Editing a minibinder against a DUF4468 domain

A tryptophan sits on a helix of the target, near a set of strands and an acidic loop. The target is a DUF4468 domain-containing protein from an Acidobacteriota bacterium, and the sequence may cover just one domain of it.

Target sequence: MLPYVISSLLWAQDPQANLPSTISPTIRELWDKKDVWLLKRVQAVGSIVGSKLITVATVRVTEESTMIQGIALILDEDDQYLFSIDEANEYLKKLSFLSTKLTNPMSSEETYTFTSENGIRIVYSPKGTSSFIELNNIKLTQRQLADLIKLFEKALNAKKSS

The starting minibinder, 77 residues long: MDEKIAEKAIKIFNKFGFVDIEIAVKPKKGGIKIFGEDYDGEELEFESDVSEEDFEKELRKKLRRFKRRVRRRRRRR

All structures here were computed rather than measured, so every effect on binding should be read as a prediction. Each round edited the parent sequence, the best design up to that point, and was compared with it. Edited residues belong to the binder, and the residues they touch belong to the target.

Round 1 combined E3→W in the first helix, A24→V in the first strand and R60→K in the second helix. The starting design had no reliable placement on the target, so the old residues had no assignable partners. The modelled interface deteriorated. The variant was also unplaced, leaving no contacts to explain why.

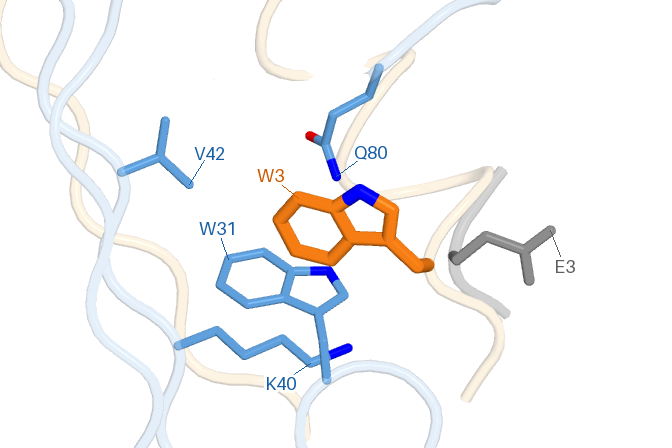
E3→W near target W31, K40, V42 and Q80, with the old binder laid onto the new pose; the old side chain is gray, the new one orange and the target blue. Here and below, any dashes link polar atoms that lie close in one sampled model; only those that persist from model to model count as bonds in the text.

Round 2 tried E7→Y in the first helix, again with no known partner. The modelled interface deteriorated here too, and the aromatic ring brought no dependable docking.

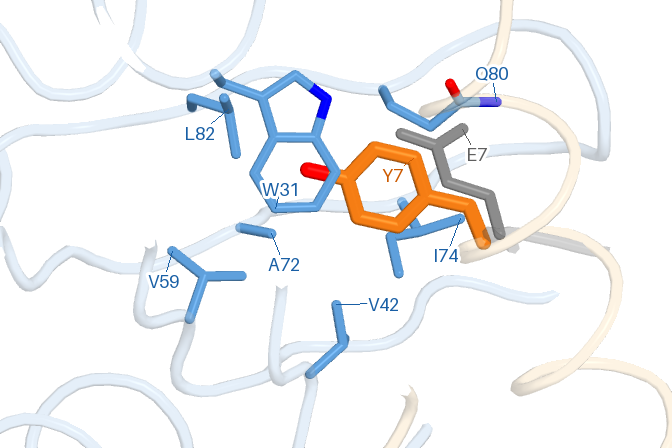
E7→Y near target W31, V42, I74 and Q80, with the old binder laid onto the new pose.

Round 3 made K29→E, reversing the charge of a loop residue with no assignable contacts. The modelled interface improved, and the edit was carried forward. The binder now had a defined position, with its first strand paired against a target strand. E29 itself lay near target D35, a like-charge pairing that does not explain the gain.

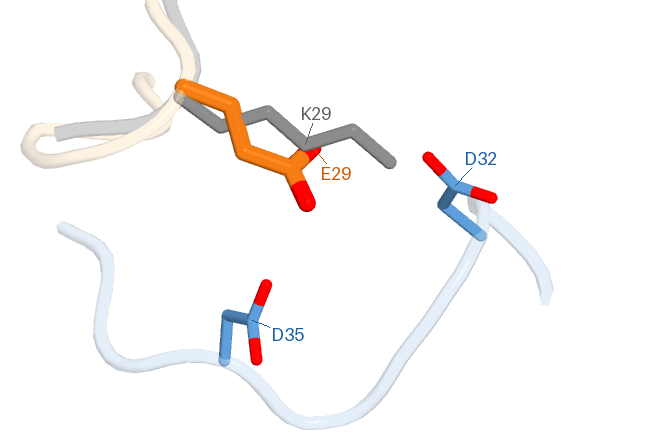
K29→E near target D32 and D35, with the old binder laid onto the new pose.

In round 4, E37→F changed a second-strand residue that had no steady partner. The modelled interface deteriorated sharply, and the docking became uncertain. No lost contact accounted for this.

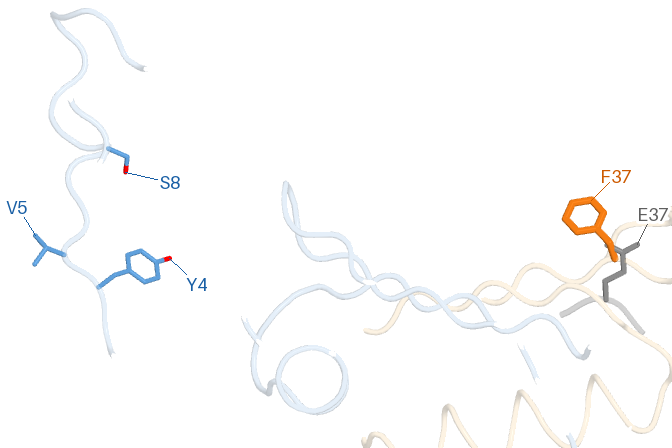
E37→F with target Y4, V5 and S8.

Round 5 tested V25→T in the first strand, where the valine's backbone hydrogen-bonded to that of target L38. The result was a deterioration of the modelled interface, with no trustworthy placement. Threonine can make the same backbone bond, so the side chain presumably mattered.

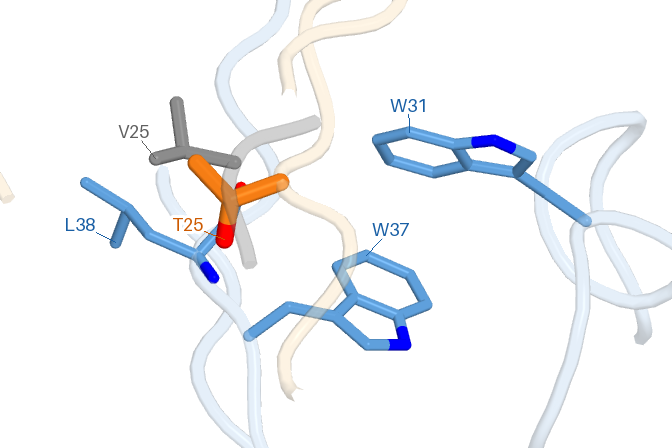
V25→T near target W31, W37 and L38, with the variant laid onto the earlier pose.

Round 6 introduced N14→D in the first helix. The asparagine had rested against target T55 and hydrogen-bonded to it. The modelled interface deteriorated badly, and the binder lost its defined position. Aspartate keeps the shape but trades a hydrogen-bond donor for a charge, which may be costly beside the target's L53 and I74.

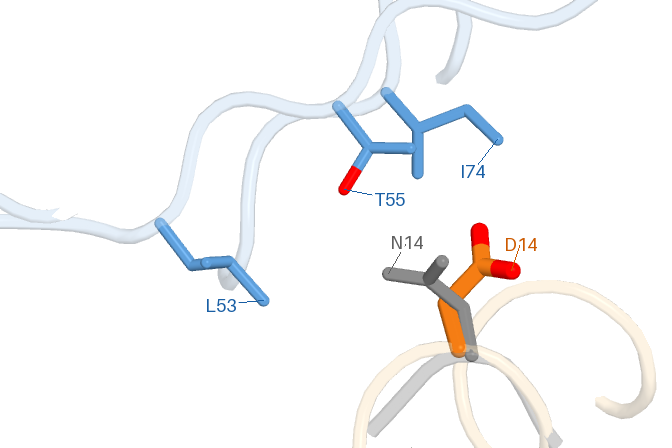
N14→D near target L53, T55 and I74, with the variant laid onto the earlier pose.

Round 7 returned to the second strand with E37→Q, replacing the glutamate that had no consistent contact. The modelled interface deteriorated, though less than with phenylalanine, and could not be placed reliably. Both replacements removed a negative charge, which may have mattered indirectly.

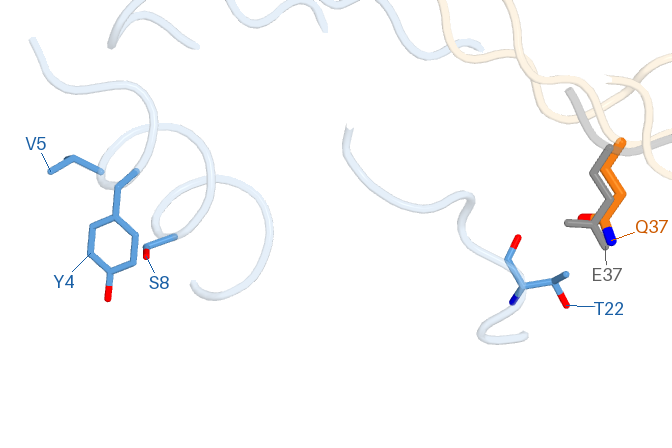
E37→Q with target Y4, V5, S8 and T22.

Round 8 brought together N14→S, V25→W and E47→M. N14 had bonded to target T55, V25 had paired with L38, and E47, in the third strand, had no steady partner. With these edits the modelled interface deteriorated and the docking was unresolved. A shortened side chain at 14 or added bulk at 25 could have been responsible, but neither was tested alone.

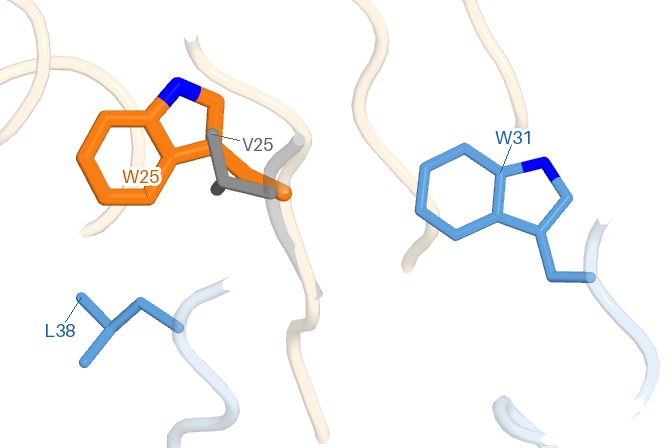
V25→W near target W31 and L38, with the variant laid onto the earlier pose.

Round 9 combined I10→Y, A24→D and G41→A. I10, in the first helix, had lain against target K40 and V42, and A24 against W37, while G41 in the third strand had no regular contact. A large deterioration of the modelled interface followed, with no reliable placement. Crowding at 10 or a charge against the target tryptophan were plausible but inseparable causes.

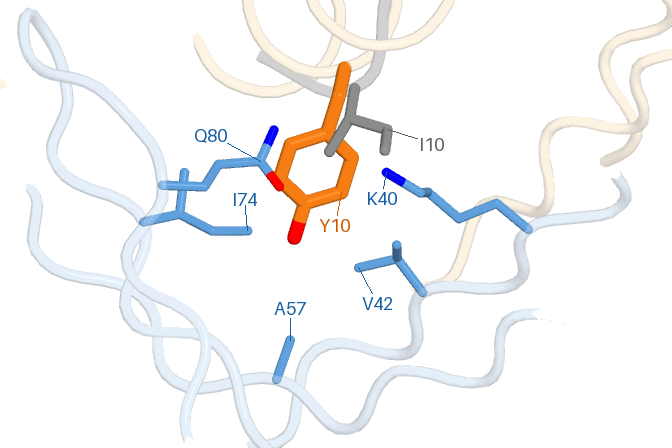
I10→Y near target K40, V42, I74 and Q80, with the variant laid onto the earlier pose.

Round 10 made K11→R in the first helix. The lysine had touched target D78 and D79 and hydrogen-bonded to the D78 backbone. The modelled interface improved greatly, and this became the parent sequence. R11 spread across I74, E77, D78 and D79 and bonded to the E77 backbone, while binder E7 gained contact with Q80. The broad, flat guanidinium group probably fitted this acidic loop better than lysine's small amine.

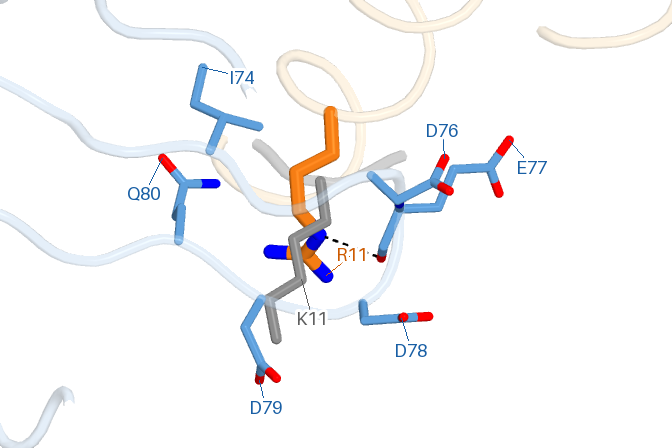
K11→R with target I74 and the stretch from D76 to Q80.

Round 11 tried V25→I. In this parent sequence the valine touched target W31 as well as pairing with L38. The modelled interface deteriorated severely, and the placement became unreliable. There may have been no room for an extra carbon beside W31.

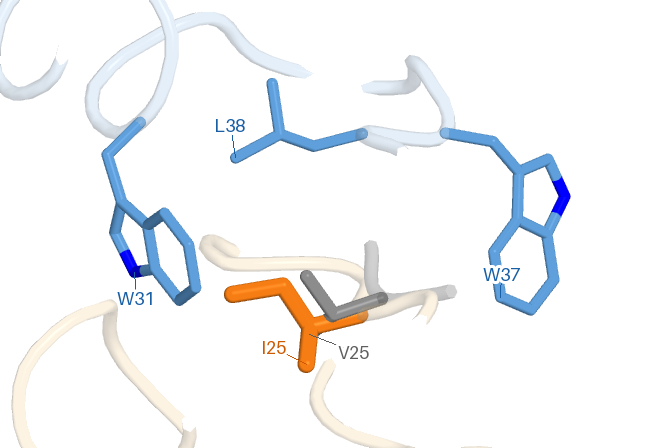
V25→I near target W31, W37 and L38, with the variant laid onto the earlier pose.

Round 12 grouped R11→K, E22→D and V25→I. R11 had covered target I74 and E77 to D79, E22 in the first strand had touched R41, and V25 had contacted W31 and L38. Again the modelled interface deteriorated steeply, leaving no dependable contacts. Undoing the arginine probably hurt, but V25→I alone had already caused a large loss.

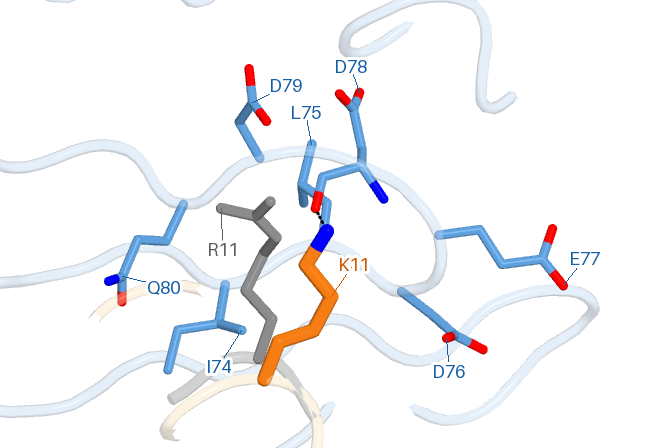
R11→K with target I74 and the stretch from L75 to Q80.

Round 13 combined E3→S, E7→D and A24→L. E3 had formed a salt bridge with target R28 and touched W31, E7 had touched Q80, and A24 had lain on W37. The modelled interface improved substantially, and all three edits were kept.

S3 now hydrogen-bonded to target D32. D7 bonded to W31 and Q80, despite the nearby like charge of D32, and L24 kept the contact with W37. Binder I10 exchanged K40 for W31, while E22 picked up L39 and V25 picked up K40. Shorter side chains may have let the helix settle against W31, and leucine may have covered W37 better, but no edit could be credited individually.

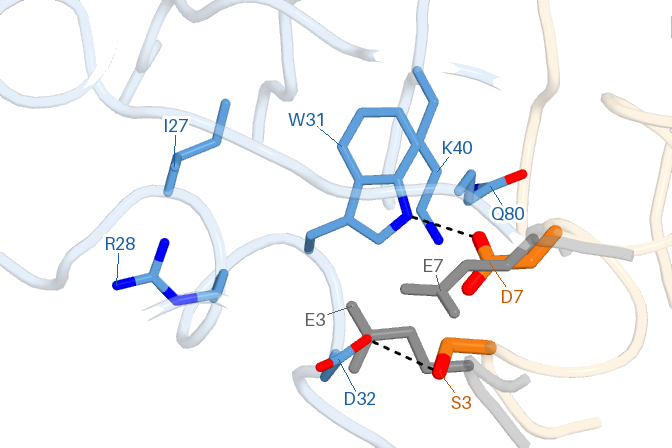
E7→D and E3→S with target R28, W31, D32 and Q80.

Round 14 applied V25→I to the new parent sequence, where the valine paired with target L38 and lay against L38 and K40. The modelled interface was essentially unchanged, so the parent sequence stayed. Isoleucine made the same contacts. Position 25 no longer touched W31, which may be why the extra bulk was now tolerated.

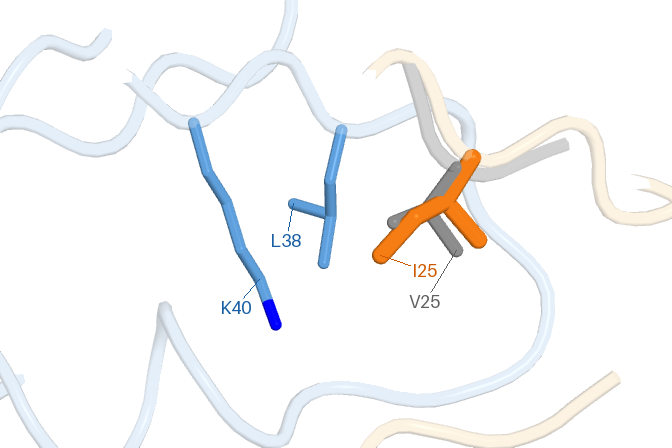
V25→I with target L38 and K40.

Round 15 joined V25→I to D49→S in a loop and K61→R in the second helix. V25 had contacted target L38 and K40, and the other two had no steady partners. The modelled interface held level, and the edits were not kept. I25 preserved the valine's contacts and binder E22 gained R41, while S49 and R61 remained unengaged.

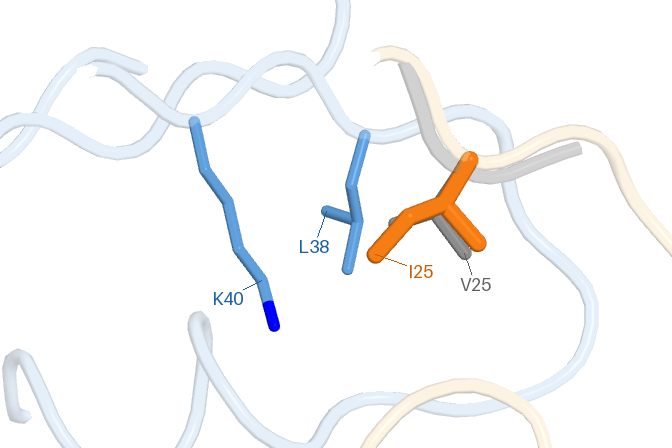
V25→I with target L38 and K40.

Round 16 made V70→A at a second-helix position with no stable target contact. No appreciable change in the modelled interface resulted, and the parent sequence stood. The alanine was equally uninvolved.

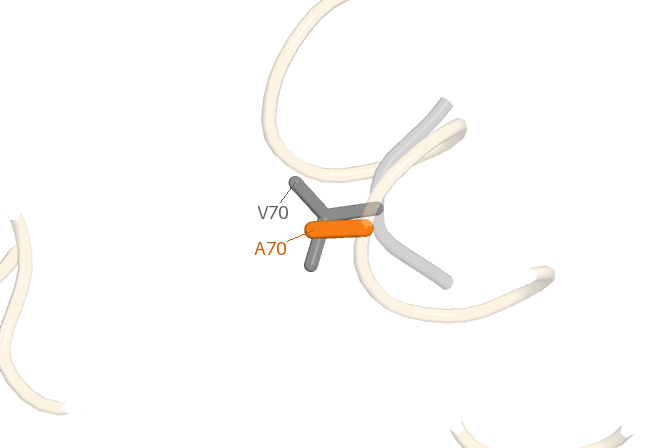
V70→A, with no target residue close enough to be drawn.

The best design came from round 13 and carried E3→S, E7→D, K11→R, A24→L and K29→E. Its predicted interface was confident and far better than that of the start.

Final sequence: MDSKIADKAIRIFNKFGFVDIEILVKPKEGGIKIFGEDYDGEELEFESDVSEEDFEKELRKKLRRFKRRVRRRRRRR

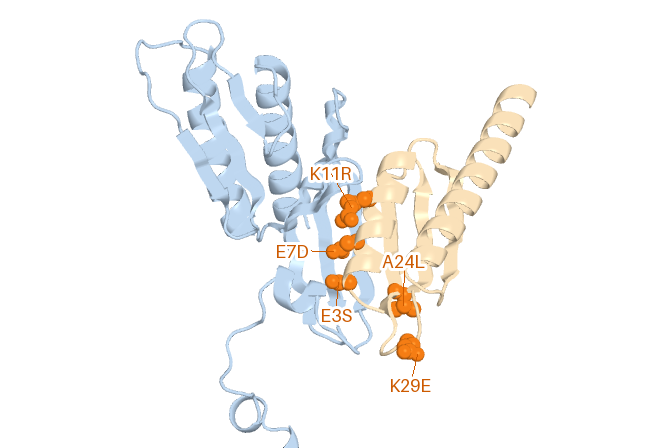
The whole final complex, with the target pale blue, the binder pale orange and side chains that differ from the start as orange spheres.

The predictions favored a binder that lays a strand along the target's sheet and a helix beside it. Binder V19, I21, I23 and V25 paired through their backbones with target A44, V42, K40 and L38. Binder D20 formed a salt bridge with R41, and L24, K26 and P27 covered W37. On the helix, the favored design had short polar residues at 3 and 7 for target D32, W31 and Q80, an aliphatic residue at 10 for W31 and V42, and a neutral amide at 14 for T55. The acidic loop was predicted to suit basic partners, above all arginine at binder position 11, with K15 and R60 bridging to target D76 and E77.

The models argued against aspartate at binder position 14, tyrosine at 7, threonine at 25, and extra bulk at 25 when it faced target W31. They also preferred glutamate at binder positions 29 and 37, for reasons the contacts did not reveal.